A walk through substitutions in a minibinder against an Ammonifex protein

The starting design is a helical minibinder of 63 residues, which lays its first two helices against a nucleotidyltransferase domain-containing protein from Ammonifex. All structures and binding outcomes here are predictions from a computed interface, not measurements.

Target sequence: MRVAWKEDKRRKRLLLKELKRIISFCPRLKFKKLYVFGSLVRDEVTAGSDLDLLAVQETELPWLERLEVFFREVQPRVAIDILIYTPEELAELASSRDFVRRILEEGRLVYEEKPEGRS

Starting binder sequence: NEERKIRIAAAVLYLFNKSGSYKQFRQVLKNLGKKYAKKVYKVLKEEGLADEKMDEVFKKFLQ

Structure prediction before any mutation:
């Protein structure tokens, strides 16, 4: 019990550290938004927990190449489960998929691109 | 073309294995389907990039 609790707390710290590091990549990756969801948001992290992410990116790349770029650039240090959608794809999926809608409702927005529009 | 798609998939699956991202690994295999997964696995083995953990994941998916 005490050992398992200590391992869960260590995992949570590792996931939070990696999340902070990944946020610093978002401008270079041209992510418009990044959400975290899953066990980290629910404060239910265990030793086996992944870092669950949903990113919004304007891109012409097929979905698999988006993942390749992300993993190649970031070189994650923890297990990641990331969804990378365009704004158009996300709008459709949020209306048609309960899973995606729940991520947007229950997830935490942790990065948002600042508008470049200035007068 | 098809050869490039297979090599991209092999590269990303190798990176998933290195980070321990096995939920993502299985999701990509499902999207590729067994035909393409077999081709990707062959490339990984030929390049010497398939380790015991990767073999376990592929074996379970392809059975």
């Amino acid at each position: 019990m005490r050992v398992a609790w200590k391992e869960d707390k260590r995992r949570k710290r590792l996931l939070l550290k990696e999340l902070k590091r990944i946020i610093s990549f978002c401008p270079r990756l041209k992510f418009k938004k990044l959400y975290v969801f899953g066990s980290l948001v629910r404060d239910e992290v265990t030793a086996g927990s992944d870092l669950d992410l949903l990113a919004v990116q304007e891109t012409e790349l097929p979905w698999l190449e988006r993942l390749e770029v992300f993993f190649r650039e970031v070189q994650p240090r923890v297990a990641i489960d990331i969804l990378i959608y365009t704004p158009e794809e996300l709008a459709e999926l949020a209306s048609s998929r309960d899973f995606v809608r729940r991520i947007l409702e229950e997830g935490r927005l942790v990065y948002e691109e600042k508008p470049e529009g200035r007068s | 073309n098809e050869e490039r798609k297979i090599r991209i998939a092999a590269a990303v699956l190798y990176l998933f294995n290195k980070s321990g991202s096995y939920k993502q690994f299985r999701q990509v295999l499902k999207n590729l389907g067994k035909k393409y997964a077999k081709k990707v696995y062959k490339v990984l083995k030929e390049e010497g990039l398939a380790d015991e953990k990767m073999d376990e994941v592929f074996k379970k998916f392809l059975q």

On the binder's first helix, Ile8, Val12, Leu15 and Phe16 follow a target helix that presents nonpolar Leu64, Leu67 and Phe71 beside charged Glu65, Glu68 and Arg72. Binder Ser19, Ser21 and Gln24 hydrogen-bond to the target backbone at Ala79, Ile80 and Ile82, respectively. On the binder's second helix, Lys23 meets target Asp50, while Val28 and Asn31 rest against target Trp63. Each variant is built on and compared with the best design so far, called the reference.

The first variant is S19I+S21M. Binder Ser19 touches target Pro76 and Ser21 touches target Phe71, in addition to their hydrogen bonds. After these substitutions, the binder is predicted to bind far more loosely. It finds no reliable placement on the target. Larger nonpolar side chains may not fit so near the target backbone, though the two effects cannot be separated.

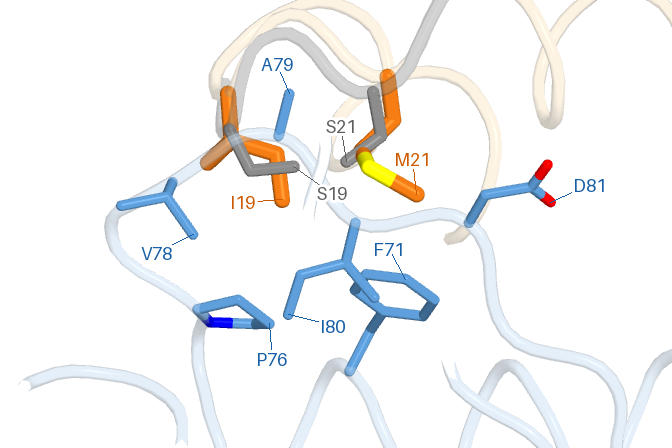
S19I and S21M near target Phe71, Pro76 and Ile80, with old side chains in gray, new ones in orange and target residues in blue. These views use one predicted model apiece and draw its polar contacts as dashes; a bond that most other predictions lack is treated as absent in the text.

Q27R changes a glutamine on the second helix that only grazes target Asp81. This variant is predicted to bind more strongly than the reference, and it takes over that role. Binder Arg27 forms a salt bridge with target Asp81 and lies against Leu83, while binder Lys23 leaves target Asp50 to pair with Asp81. A long, positive side chain probably suits this strand because it can reach both the acid and the nearby leucine.

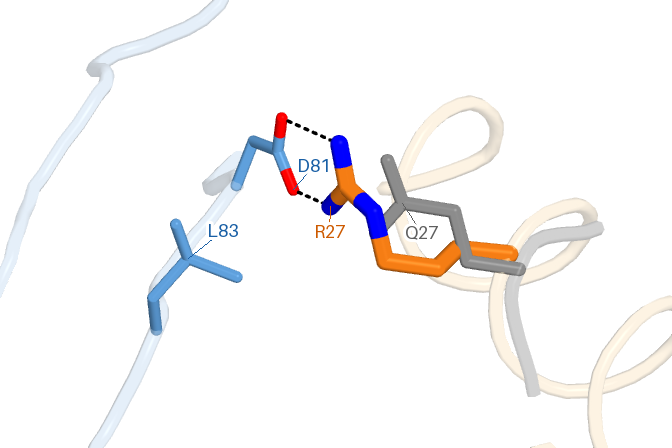
Q27R with target Asp81 and Leu83.

A9E replaces a first-helix alanine that lightly brushes target Leu64. Put simply, it is expected to make the binder stick far less tightly. No dependable bound structure emerges. One plausible cause is the cost of stripping water from a carboxylate next to a leucine.

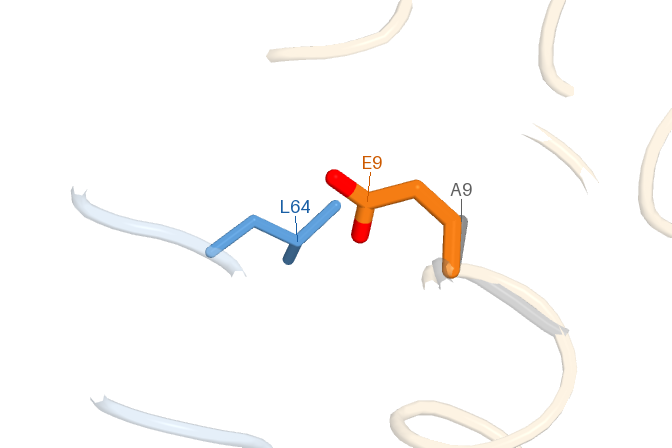
A9E, overlaid on the reference pose, beside target Leu64.

A9L+V28S changes the same alanine along with binder Val28, which sits against target Trp63 and Leu64. With this pair, the binder is predicted to bind much more loosely. Binder Leu9 does contact target Leu64, but Ser28 keeps only target Trp63, and binder Lys23 and Gln24 lose their respective salt bridge and packing with target Asp81. A polar serine may cover the nonpolar patch poorly, or the leucine may nudge the binder out of position.

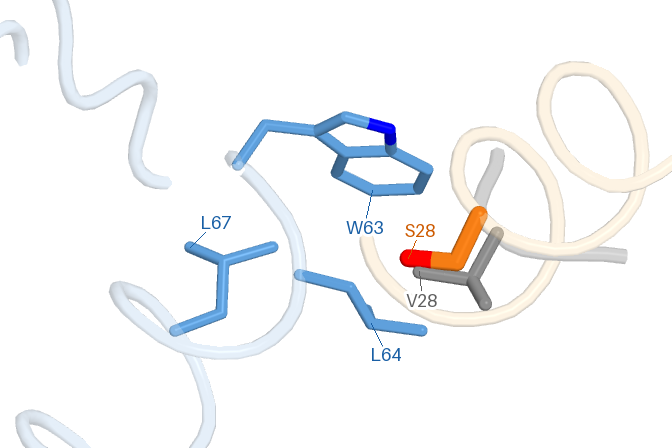
V28S with target Trp63, Leu64 and Leu67.

In F16Y+Q24M, the original phenylalanine touches target Leu67 and Phe71, and the glutamine touches target Asp81 and bonds to the Ile82 backbone. Computed binding is much weaker than for the reference. Binder Tyr16 retains only target Phe71. Binder Met24 contacts target Leu67, Asp81 and Ile82 but has no amide to make the hydrogen bond. Losing that bond may be costly, although the tyrosine hydroxyl could also contribute.

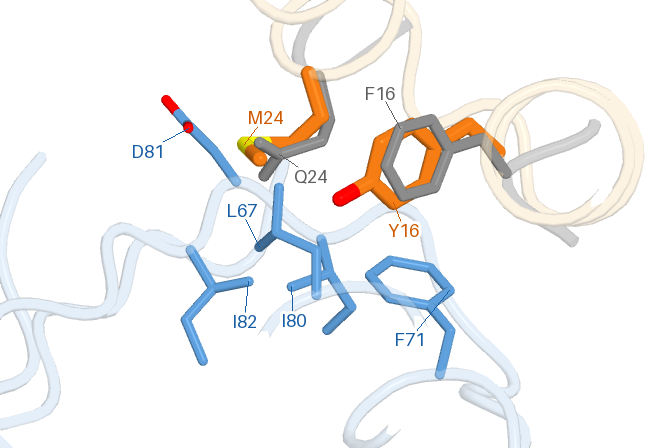
F16Y and Q24M among target Leu67, Phe71, Asp81 and Ile82.

V12E+R27H alters the valine nestled among target Leu64, Leu67 and Glu68, and the arginine paired with target Asp81. The prediction is a far looser hold on the target. No convincing complex is found. Glutamate would bring a negative charge against two leucines and another glutamate, while the shorter, mostly neutral histidine would be a poor salt-bridge partner. Either could be responsible.

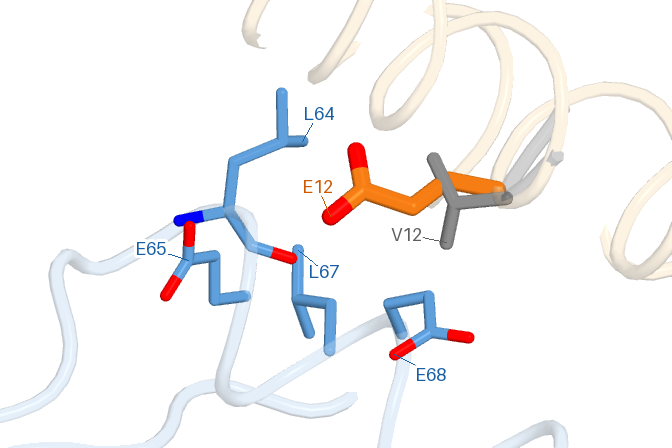
V12E, overlaid on the reference pose, with target Leu64, Glu65, Leu67 and Glu68.

A9R+K23H replaces the alanine near target Leu64 and the lysine that bridges target Asp52 and Asp81. After both changes, modelled binding is far weaker. Again the binder has no trustworthy placement. Histidine probably gives up the attraction to the aspartates, and arginine may be too bulky at binder position 9, where every enlargement has accompanied a large predicted loss.

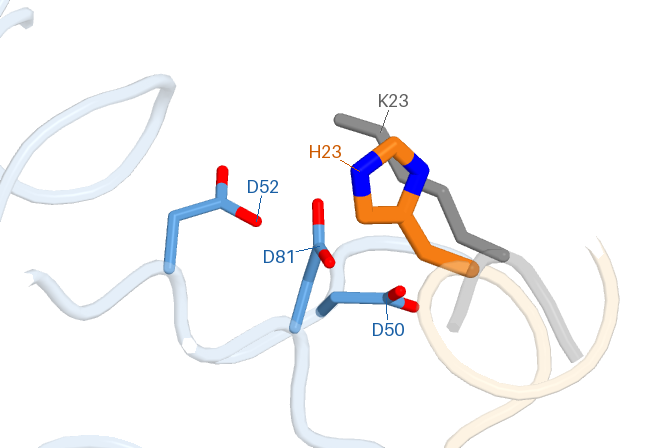
K23H, overlaid on the reference pose, with target Asp50, Asp52 and Asp81.

A11R+L15M involves an alanine with no consistent target contact and a leucine lying on target Phe71 and Arg72. The variant is modelled as binding more strongly than the reference, and both substitutions carry forward. Binder Arg11 forms a salt bridge with target Glu68, while binder Met15 keeps the leucine's partners and also reaches Glu68. The added charge pair is an appealing explanation, but the flexible methionine may share the credit.

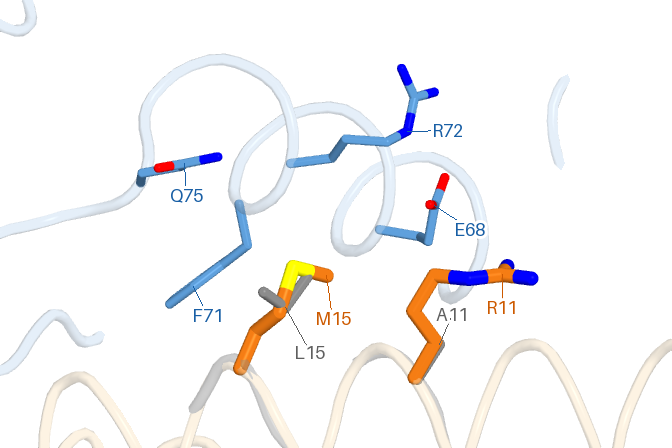
A11R and L15M with target Glu68, Phe71, Arg72 and Gln75.

K38R+K60R exchanges lysines on the binder's third and fourth helices, neither in steady contact with the target. The binder is expected to stick about as before, and the reference stays. The arginines make no lasting contact either, so keeping the same charge away from the interface seems to matter little.

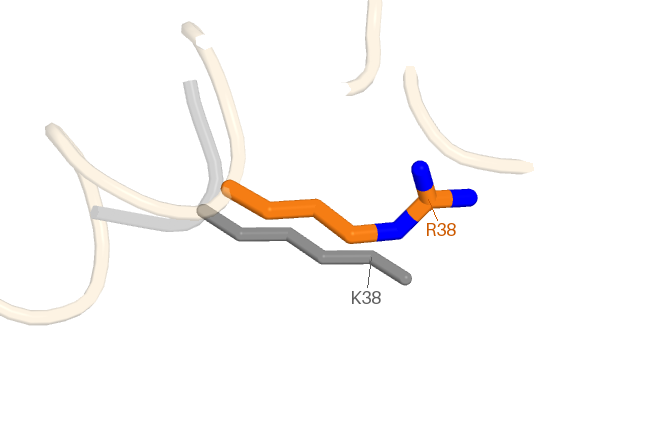
K38R, with no target residue near enough to draw.

S19A removes the hydroxyl from the serine that touches target Pro76 and shares a backbone hydrogen bond with Ala79. After S19A, the binder is predicted to hold the target more loosely. Alanine only skims the target, the hydrogen bond disappears, and binder Val12 and Ser21 lose packing against target Leu67 and Ile80, respectively. Alanine has the same backbone atoms as serine, so the serine side chain probably helps position them.

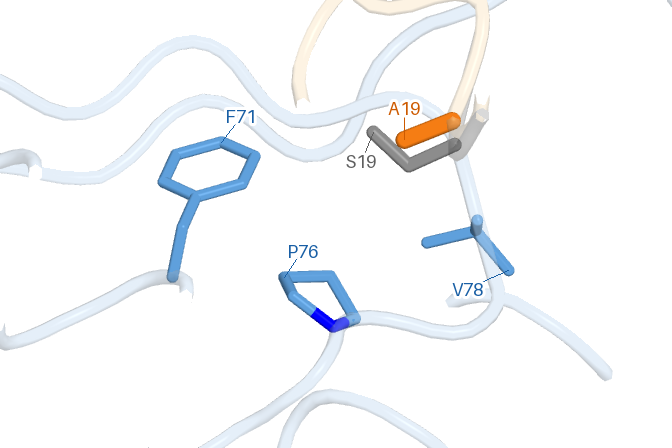
S19A with target Phe71, Pro76 and Val78.

R27Y replaces the arginine that pairs with target Asp81 and leans on Leu83. This variant is predicted to bind less strongly than the reference. The tyrosine gives up both partners for target Trp63, and an aromatic contact apparently does not repay the lost salt bridge and packing.

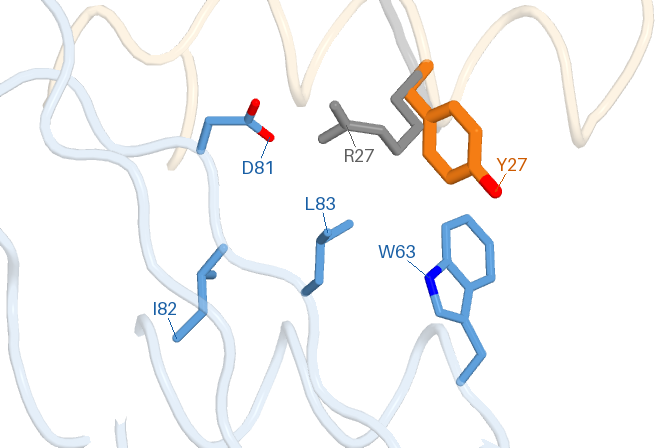
R27Y with target Trp63, Asp81, Ile82 and Leu83.

F16A removes the ring that rests on target Leu67 and Phe71. Put simply, it is predicted to make the binder stick more tightly, and this variant becomes the reference. Binder Ala16 still touches target Phe71, and binder Gln24 now reaches both Leu67 and Phe71, although a few contacts elsewhere drop away, including that of binder Val28 with target Leu64. The ring may have crowded the interface, keeping the glutamine from settling in.

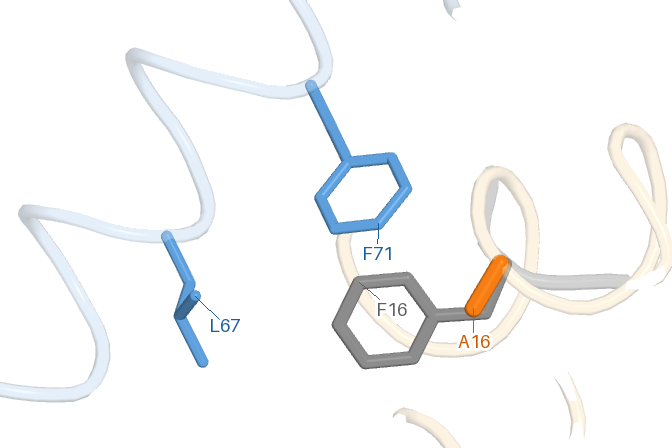
F16A with target Leu67 and Phe71.

S21V changes the loop serine that touches target Ile80 and hydrogen-bonds to its backbone. With valine there, the binder is expected to bind far more loosely. Valine contacts target Ala79 and Ile80 but cannot make the bond, and binder Ser19 loses its hold on target Pro76 and Ala79. The small hydroxyl-bearing side chain appears to anchor this whole turn.

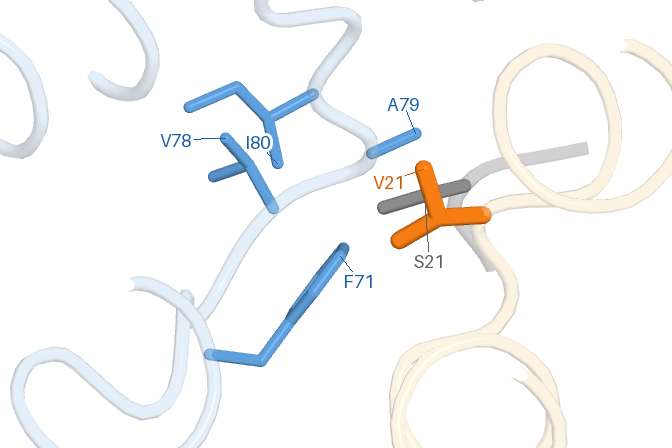
S21V with target Phe71, Val78, Ala79 and Ile80.

I8F enlarges a residue lying against target Leu64, Glu65 and Glu68. The variant is computed to bind about as strongly as the reference and is not kept. Phenylalanine has the same partners. Binder Ala9 gains contact with target Leu64, while binder Ser19 loses its backbone bond, so small gains and losses may cancel.

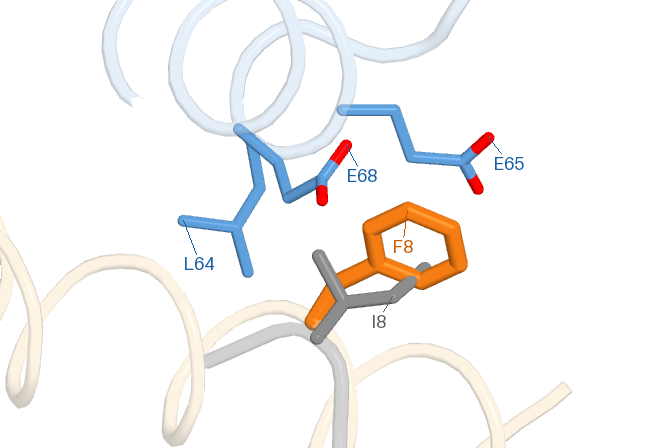
I8F with target Leu64, Glu65 and Glu68.

G20L+R27D changes a loop glycine that grazes target Ala79, and the arginine that now touches target Trp63 and Leu83 while pairing with Asp81. Together they are expected to make the binder stick much less tightly. Binder Leu20 reaches target Phe71, but Asp27 keeps only a faint contact with target Trp63. Placing a negative charge near target Asp81 is the likeliest problem, though the leucine may also strain the loop.

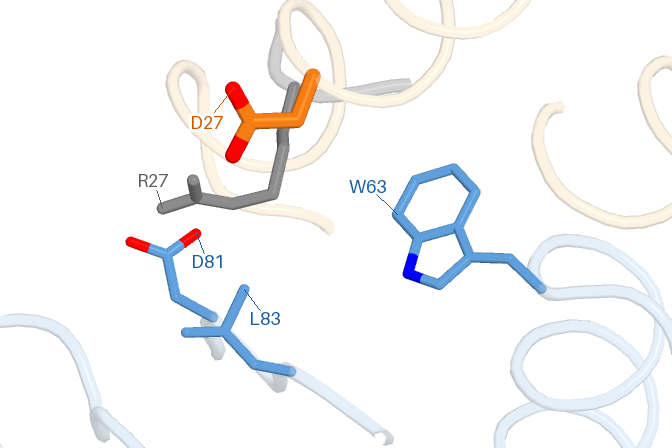
R27D with target Trp63, Asp81 and Leu83.

V12G+R27Y replaces that arginine along with the valine contacting target Leu64, Leu67 and Glu68. Afterward, the binder is computed to bind far more loosely. It has no reliable bound position. R27Y alone brought a smaller predicted loss on an earlier reference, which suggests that glycine adds harm, perhaps by removing nonpolar contact and destabilizing the helix.

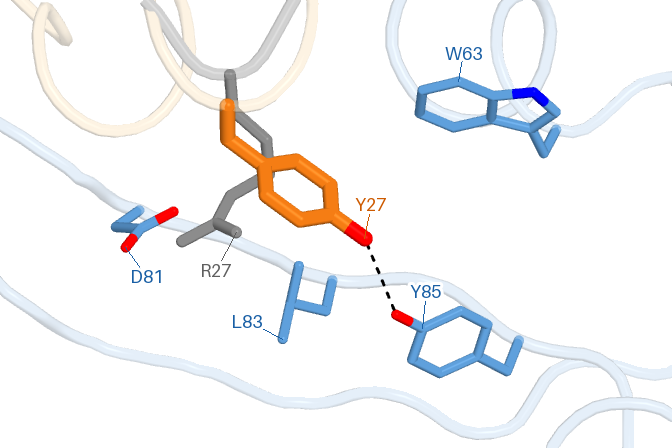
R27Y, overlaid on the reference pose, with target Trp63, Asp81, Leu83 and Tyr85.

G20A adds a methyl group to the glycine just within reach of target Ala79. Predicted binding is about as strong as for the reference, which is retained. Alanine makes the same marginal contact, and binder Met15 regains target Glu68. The loop seems to have room for a small side chain without profiting from it.

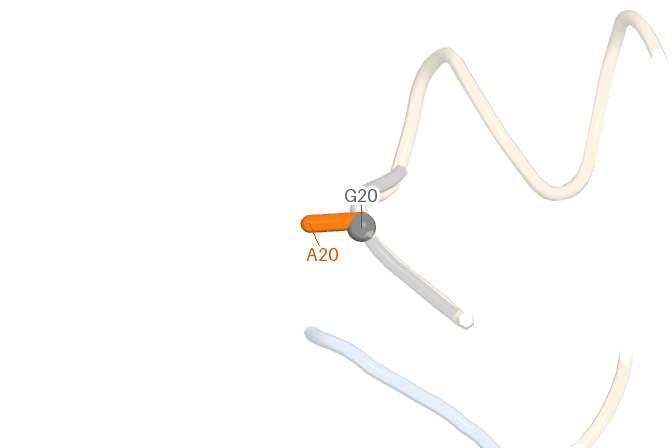
G20A, with no target residue close enough to show.

S19F+K23G replaces the serine at target Pro76 and Ala79, and the lysine that touches target Asp50 and Asp81 and pairs with Asp52. The binder is expected to stick less tightly. Binder Phe19 contacts target Phe71, Gln75 and Pro76 but lacks the backbone bond, and glycine cannot make the salt bridge. The added packing apparently falls short of the lost polar interactions, though neither substitution is tested alone.

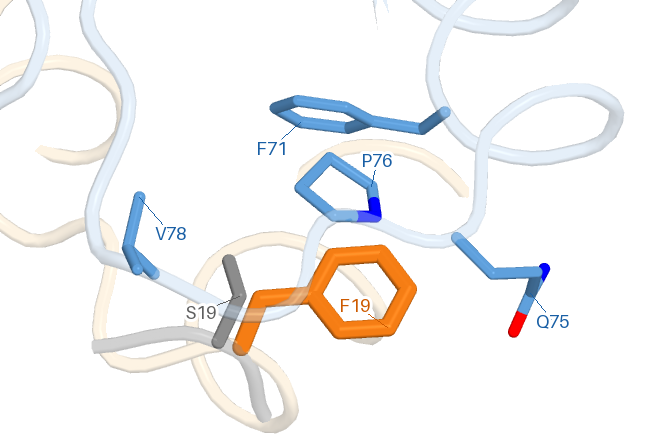
S19F with target Phe71, Gln75, Pro76 and Val78.

The best design overall carries A11R+L15M+F16A+Q27R. Its interface is modelled with confidence, and it is predicted to bind far more strongly than the starting design.

Final binder sequence: NEERKIRIAARVLYMANKSGSYKQFRRVLKNLGKKYAKKVYKVLKEEGLADEKMDEVFKKFLQ

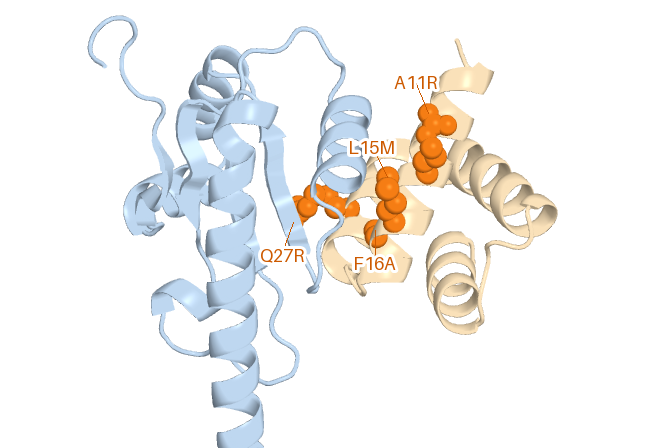
The final complex, with the target in pale blue, the binder in pale orange and side chains that differ from the start as orange spheres.

Against this target, the predictions favor long, positive side chains facing the acidic residues: binder Arg27 at target Asp81, binder Lys23 at target Asp52 and its neighbors, and binder Arg11 at target Glu68. Arg27 has the clearest support, since the other two positions change only in paired substitutions. Along the target helix, the predictions favor nonpolar binder residues of fitting size, with valine at position 12, methionine at 15 alongside Arg11, isoleucine or phenylalanine at 8, and a small alanine at 9 and 16.

They also favor keeping binder Ser19, Ser21 and Gln24, which hydrogen-bond to the target backbone from Ala79 to Ile82. The changes to avoid are trading those polar residues for nonpolar ones, enlarging position 9, removing the positive charge at 27 and, on the evidence of paired substitutions, removing the charge at 23 or the valines at 12 and 28.